The target was a nuclear transport factor 2 family protein from Nevskia. Its binding site comprised one face of a helix together with neighbouring strands and loops, and the binder was an 88-residue minibinder that met this surface with its own β-strands.

Target sequence: MSATAPITAAAVERCIHDYIAAWNARDFPAMASFFTEPSVFVLAAGTHVLVDRAALVAFLREVFAALEAAGFGHTEIGEITTKRCAAGLMQAEVADIRRYHREGQLLETIEVQYTLRRDADGALRMISALWCEPGWRRASAT

Starting binder sequence: MSRMERWVERISYEVLREYLGEEPLTLPRLRYEDKEGRLRAYEVELAGGRRAILVFKTSSRDPEPSHPPVARAIFVGDGGRSLIYVVR

The two are predicted to dock like this:
Amino acid sequence: MSATAPITAAAVERCIHDYIAAWNARDFPAMASFFTEPSVFVLAAGTHVLVDRAALVAFLREVFAALEAAGFGHTEIGEITTKRCAAGLMQAEVADIRRYHREGQLLETIEVQYTLRRDADGALRMISALWCEPGWRRASAT
Amino acid sequence: MSRMERWVERISYEVLREYLGEEPLTLPRLRYEDKEGRLRAYEVELAGGRRAILVFKTSSRDPEPSHPPVARAIFVGDGGRSLIYVVR
Repeated sequence: MSATAPITAAAVERCIHDYIAAWNARDFPAMASFFTEPSVFVLAAGTHVLVDRAALVAFLREVFAALEAAGFGHTEIGEITTKRCAAGLMQAEVADIRRYHREGQLLETIEVQYTLRRDADGALRMISALWCEPGWRRASAT
Repeated sequence: MSRMERWVERISYEVLREYLGEEPLTLPRLRYEDKEGRLRAYEVELAGGRRAILVFKTSSRDPEPSHPPVARAIFVGDGGRSLIYVVR
């Protein structure tokens, strides 16, 4: 009797770092390949259900149009904290996501929580992303 | 002012009123256009020192297009990236 090995924290970290590399490269097909179909982006303004990777690419291109308008250069991330929610289901919090202008100044800091699972083809993928605004954390600390 | 810019001004006003209940303090300023002419992003100022970036779907880079652009998203916050609204 054999069982699939659990998803490790190291595998989650590699997946997220590879996604951030695709993000910095503006490689939209690669970015979308890190997500399941469907995937969900949850923002304060609303829930975005992206029924397939083509829908996700279109959504990401719109996000990047705004980032480019602001002079976006690249993203750096801080600590990744993982938690096993169930066999085959992981939660990750990526703190201190810093977006820098192409000239070097800090544009904003955000935090994102991802839910990950192994997809049908065995690849580790993100099901959802929850975007946390910078000011929201300070309100939670009071 | 080109036909594209006149449409963007009118649509930006309408969309900000509809989705945020606010009027822009400035005319839209073009900050980004993709090379294929499919997306444009404009910045406006809002009250309280806030900014909005409006993303439009366009059919070409032609300043005098035969069809208006379609507003797709509004980003609001410091630097215009904290919130997303998808306009239908």

In the starting design, binder residues Arg31, Tyr32, Leu39, Ile53, Val55, Arg72 and Phe75 lay against the alanine-rich target helix between Arg61 and Ala70. On the binder's fifth strand, Ile84, Tyr85 and Val86 reached target Leu43, Ala45, His48 and Trp131. Every structure and outcome described here was computed, and none was measured in an assay. Each step mutated the incumbent, the best design up to that point, and was judged against it.

The first step combined Y32N/R81V, and predicted affinity went down. On the binder's first strand, Tyr32 had covered target Ala65, Glu68 and Ala69, whereas asparagine offered a hydrogen bond to the Ala69 backbone. On the fifth strand, Arg81 had grazed target Leu107 and Glu108, and valine instead met target Glu133. The binder shifted, gaining some contacts but losing helix packing by its Arg31, Leu39 and Ile53. Loss of the aromatic ring was a plausible cause, although the mutations were not separated.

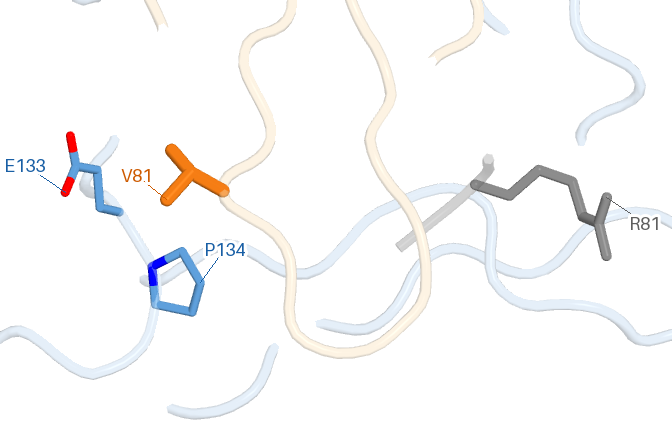
R81V near target Glu133 and Pro134, with the old binder laid onto the new pose, the old side chain in gray, the new in orange and target residues in blue. Each close-up shows one of several predicted models, with close polar atoms joined by dashes; only those that persist from model to model count as bonds in the text.

The A41I variant's modelled grip on the target was far looser than before. Binder Ala41, on the second strand, had only brushed target Ala65 and Ala69, and with isoleucine the complex could not be modelled reliably. A light contact need not mean spare room: the helix probably passed too close to admit a branched side chain.

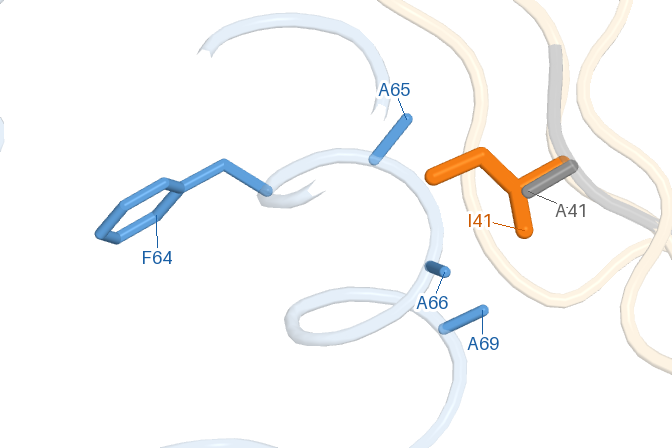
A41I, laid onto the earlier pose, with target Phe64, Ala65, Ala66 and Ala69.

The Y32V variant was assessed next, and its computed binding was much weaker than the incumbent's. The tyrosine's packing against target Ala65, Glu68 and Ala69 gave way to an uncertain placement of the whole binder. Valine is hydrophobic and well suited to a strand, but it presumably lacked the reach and flat surface of the ring.

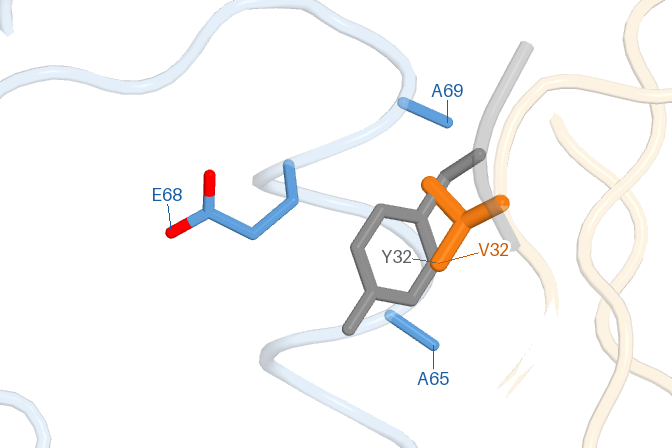
Y32V with target Ala65, Glu68 and Ala69.

Applied to this binder, I53M/Y85G was predicted to be highly detrimental. Ile53, on the third strand, had rested on target Ala66, Ala69 and Ala70, and Tyr85 on the target loop at Ala45. The variant had no dependable bound arrangement. Methionine is more flexible than isoleucine, while glycine removes a side chain and tends to destabilize a strand, so either mutation could have been responsible.

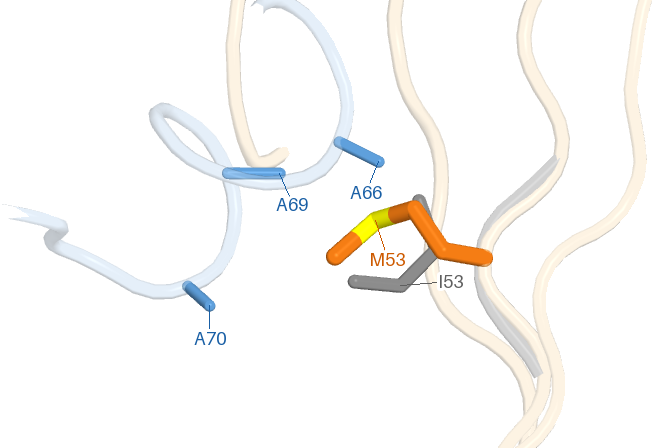
I53M, laid onto the earlier pose, with target Ala66, Ala69 and Ala70.

For L39Y, the prediction was sharply reduced binding. Leu39, on the binder's second strand, had fitted against target Arg61, Glu62 and Ala65, where the carbon stems of charged side chains can serve as a packing surface. The tyrosine variant could not be placed with confidence, suggesting that a long, rigid ring suited this spot poorly.

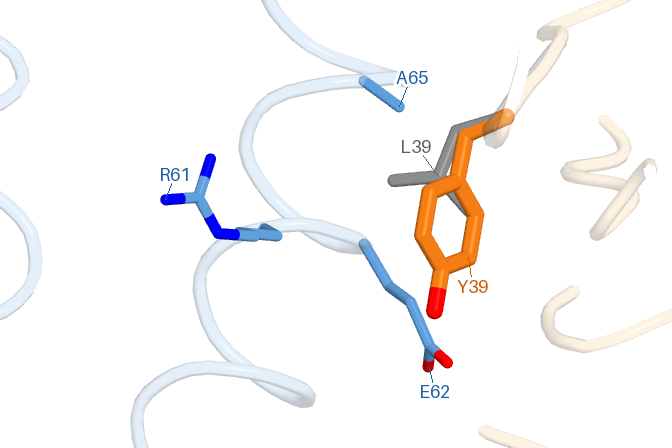
L39Y, laid onto the earlier pose, with target Arg61, Glu62 and Ala65.

Predicted affinity for the L39P variant fell steeply. No trustworthy complex emerged to show what replaced the leucine's contacts with target Arg61, Glu62 and Ala65. Proline lacks a backbone amide hydrogen and restricts the chain's geometry, so it may have distorted the strand as well as removing packing surface.

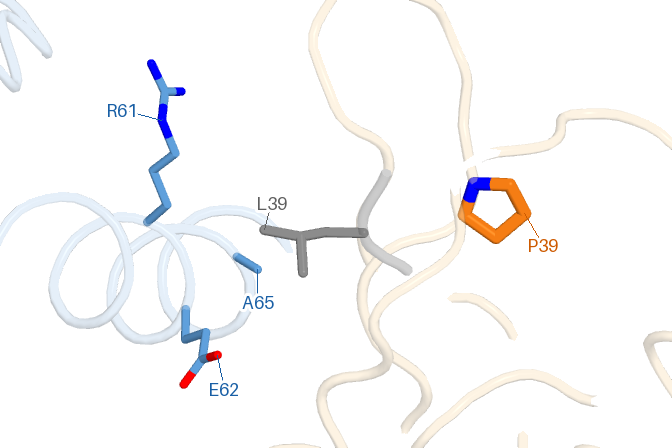
L39P, laid onto the earlier pose, with target Arg61, Glu62 and Ala65.

With R72H, the binder's expected grip was much looser. Arg72, on its fourth strand, had both lain against target Glu62 and formed a salt bridge with it. Histidine is shorter and mostly uncharged at neutral pH, and its likely inability to keep that pairing may explain why the binder's position became uncertain.

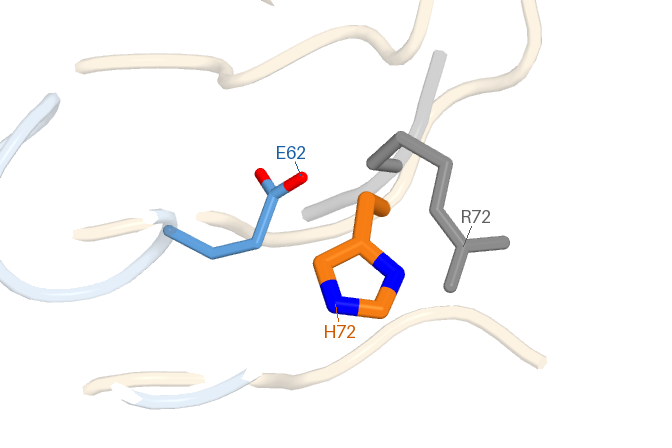
R72H with target Glu62.

When G77R was assessed, predicted binding was far stronger than the incumbent's. Gly77, on the binder's fourth strand, had made no persistent contact, whereas arginine formed a hydrogen bond to the backbone of target Leu107 and a salt bridge with target Glu108. These contacts offered one explanation. Another was simply the removal of glycine, whose flexibility makes it a poor strand residue. The G77R variant became the incumbent.

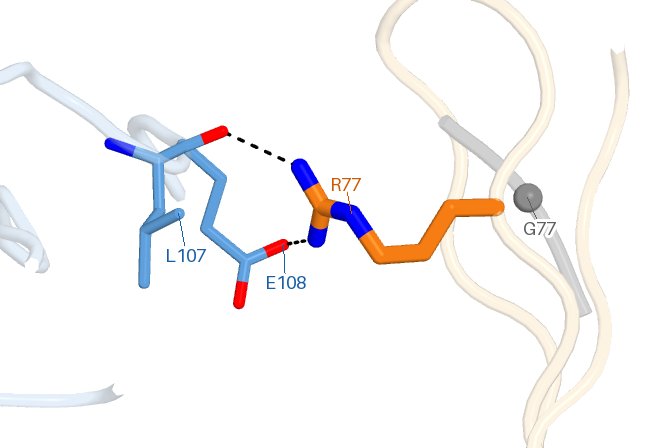
G77R with target Leu107 and Glu108.

Added to this new incumbent, S82K was predicted to be detrimental. Binder Ser82, on the fifth strand, had hydrogen-bonded to target Glu108. Lysine might seem a natural partner for glutamate, yet it made no lasting contact, the binder shifted, and its Leu39 parted from target Ala65. The short hydroxyl group apparently had a geometry that the long, charged chain could not reproduce.

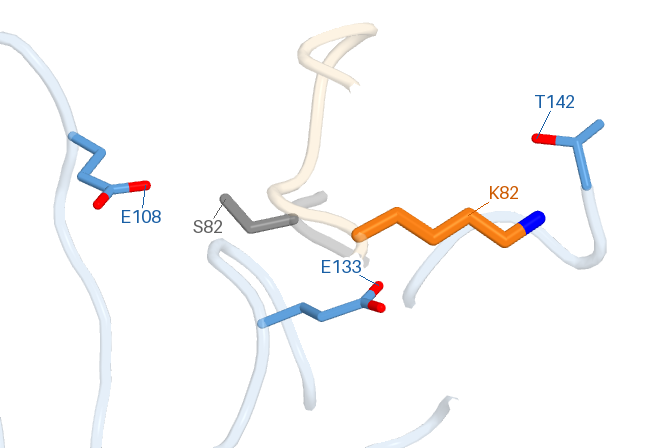
S82K with target Glu108, Glu133 and Thr142.

The prediction for Y32D was a large loss of binding. The ring that had spanned target Ala65, Glu68 and Ala69 was gone, and no convincing complex remained. Aspartate may have been repelled by Glu68, but since uncharged replacements had also fared poorly, lost packing was the more general explanation.

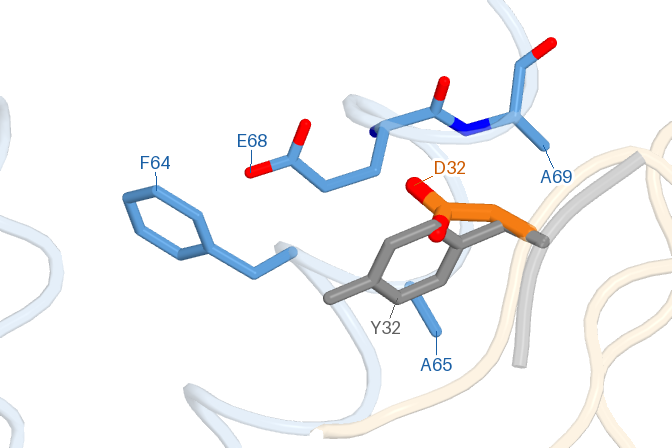
Y32D, laid onto the earlier pose, with target Phe64, Ala65, Glu68 and Ala69.

Predicted affinity for the R77Y variant dropped greatly. In place of the arginine's polar contacts with target Leu107 and Glu108, tyrosine lay against target Val42 and Leu130. The binder had moved, and its Ala41 no longer touched target Ala65. The bulky ring seemed to find its new partners at the expense of the overall fit.

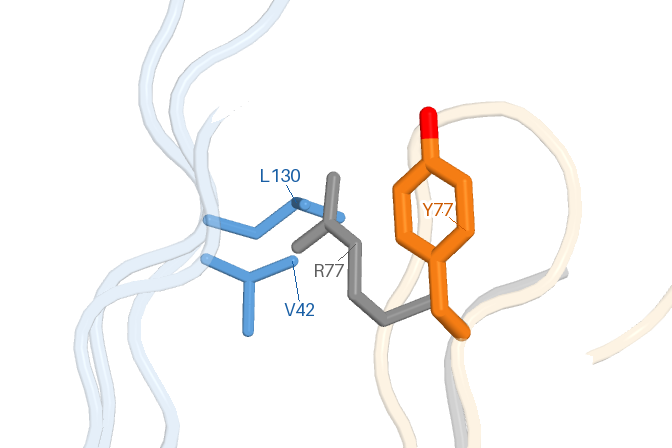
R77Y with target Val42 and Leu130, the old binder laid onto the new pose.

The R77A variant's modelled grip was about as tight as before. Alanine gave up the hydrogen bond to target Leu107 and the salt bridge with Glu108 and made no stable contact of its own, so those interactions appeared dispensable. The earlier gain had more probably come from replacing glycine with a residue that steadied the strand without displacing the binder. The incumbent kept Arg77.

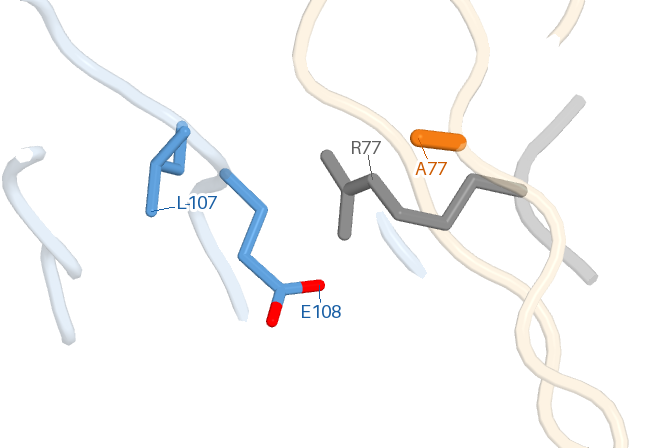
R77A with target Leu107 and Glu108.

L39Y was then assessed in the presence of Arg77, and its computed binding was weaker than the incumbent's. Tyrosine retained the leucine's contacts with target Arg61 and Glu62 but lost Ala65, and binder Arg38 came close to the like charge of target Arg61. This background seemed to cushion the mutation better than the starting design had, although leucine was still preferred.

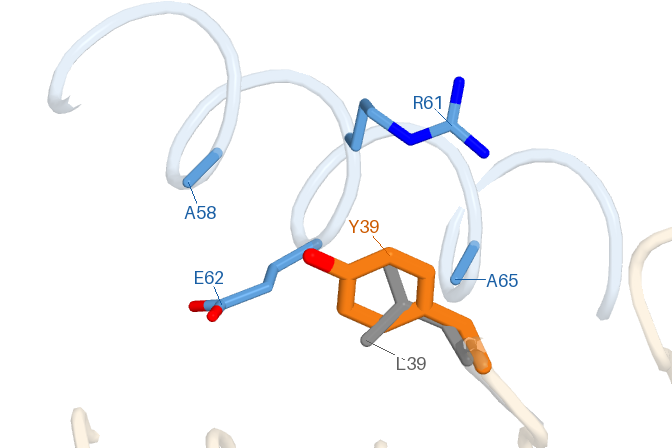
L39Y with target Ala58, Arg61, Glu62 and Ala65.

Applied together, D34N/Y85E were predicted to be severely detrimental. Asp34, in a binder loop, had formed a salt bridge with target Arg61, and Tyr85 had covered target Ala45. The variant's position on the target was unresolved. One mutation removed a paired charge and the other put a charge where there had been nonpolar packing, but their shares of the loss could not be distinguished.

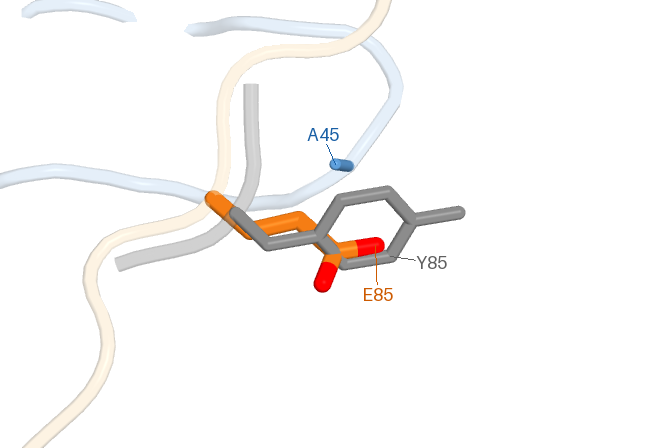
Y85E, laid onto the earlier pose, with target Ala45.

For I53L, the prediction was greatly reduced binding. Binder Ile53 had sat on target Ala66, Ala69 and Ala70, and the leucine variant yielded no reliable complex. Leucine branches farther from the backbone and favors strands less, but the contacts did not explain so large an effect from so modest a change.

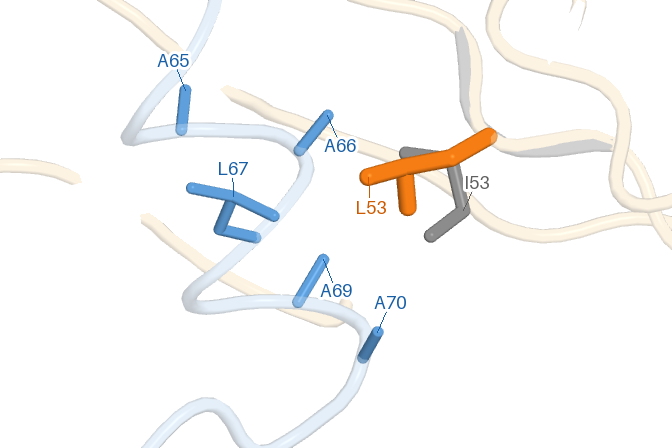
I53L, laid onto the earlier pose, with target Ala65, Ala66, Leu67, Ala69 and Ala70.

Predicted affinity for the F75M/L83R variant went up. On the binder's fourth strand, Phe75 had touched target Val63 and Ala66, and methionine kept the Ala66 contact. On the fifth, Leu83 had only skimmed target Ala44 and Ala45, whereas arginine formed a salt bridge with Glu133 in a target loop. Binder Ser82 also gained a backbone hydrogen bond to target Glu108. Exchanging an underused hydrophobic residue for a complementary charge plausibly helped, though neither mutation was tested alone. Both were carried forward.

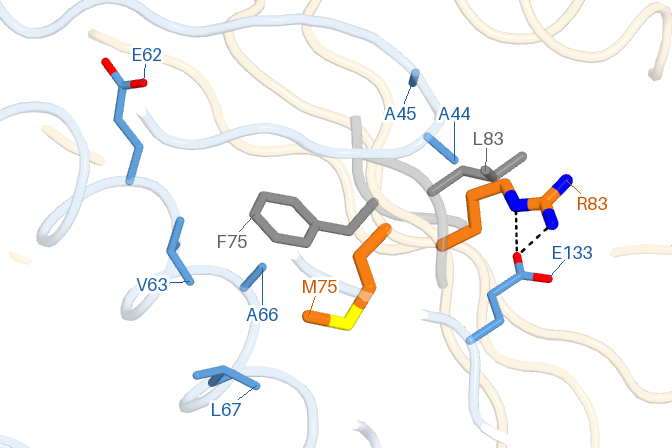
F75M/L83R with target Ala44, Ala45, Glu62, Val63, Ala66, Leu67 and Glu133.

The A73L variant's computed grip was tighter than before. Ala73, on the binder's fourth strand, had not consistently reached the target, but leucine packed against Glu62 and Val63 of the target helix. The longer nonpolar side chain probably filled vacant space at the interface. Leu73 joined the incumbent.

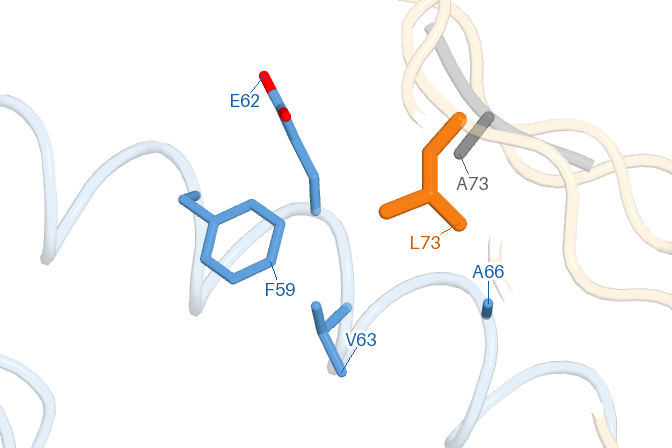
A73L with target Phe59, Glu62, Val63 and Ala66.

I53L was assessed again on this background, and its predicted binding was on par with the incumbent's. Leucine held on to target Ala66 and Ala69 while losing Ala70. The mutations acquired since it was last tried may have anchored the binder well enough to absorb the change, illustrating how a substitution's cost can depend on the rest of the interface. With nothing gained, Ile53 stayed.

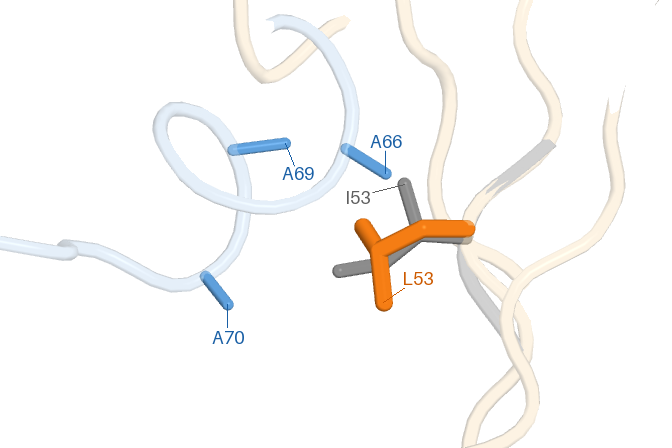
I53L with target Ala66, Ala69 and Ala70.

Applied to the incumbent, L73F/R83E was predicted to be detrimental. Phenylalanine kept the leucine's contacts with target Glu62 and Val63 and added Phe59 and Ala66. Binder Arg83, however, had touched target Ala44 and paired with Glu133, and glutamate instead set a negative charge beside that acidic residue. Repulsion plausibly outweighed any benefit of the added packing, although crowding by the ring could not be excluded.

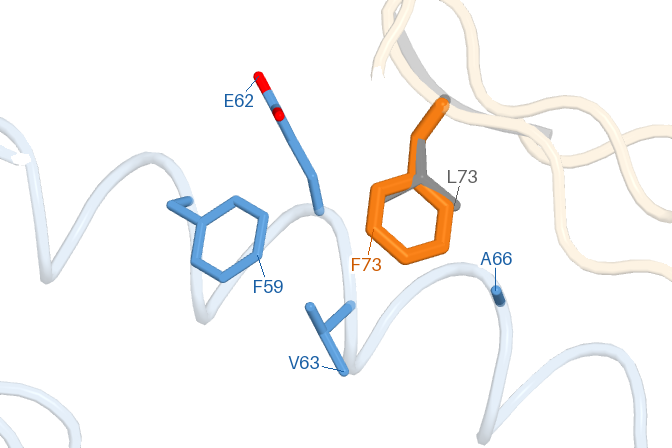
L73F with target Phe59, Glu62, Val63 and Ala66.

The best design overall therefore carried A73L/F75M/G77R/L83R. Its predicted binding was far stronger than that of the starting design, and its interface was modelled with confidence.

Final binder sequence: MSRMERWVERISYEVLREYLGEEPLTLPRLRYEDKEGRLRAYEVELAGGRRAILVFKTSSRDPEPSHPPVARLIMVRDGGRSRIYVVR

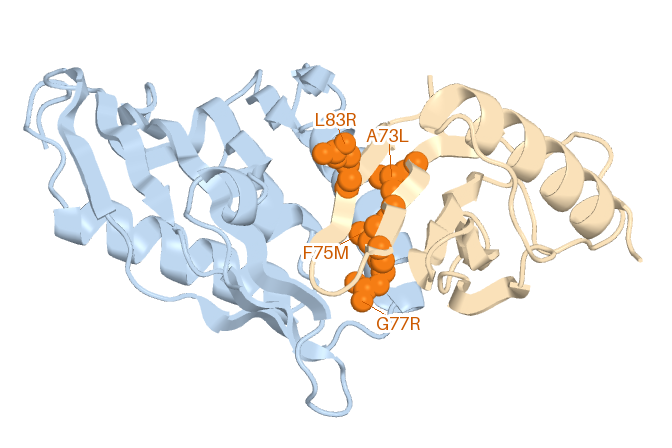
The final complex, with the target in pale blue, the binder in pale orange and the side chains that differ from the start as orange spheres.

Taken together, the predictions favored a binder that covered the target's alanine-rich helix with closely fitted, largely nonpolar side chains. This meant an aromatic ring at binder position 32, leucine at 39 and 73, a small residue at 41 and preferably isoleucine at 53, with Val55 and Met75 completing the surface. Beyond the helix, binder Ile84 lay against target Leu43 and Trp131, Tyr85 against Ala45, and Val86 against His48, although none of these positions was tested alone.

Around that packing, the favored design matched polar partners: binder Arg72 with target Glu62, binder Arg83 with target Glu133, and binder Ser82 with target Glu108. Position 77 did about equally well with arginine or alanine, and in the final model Arg77 rested on target Ala70 without its earlier salt bridge. The predictions argued against glycine or tyrosine at 77, proline or tyrosine at 39, added bulk at 41, smaller residues at 32, and changes that broke the polar pairings at 72 and 82 or placed an acidic side chain beside target Glu133.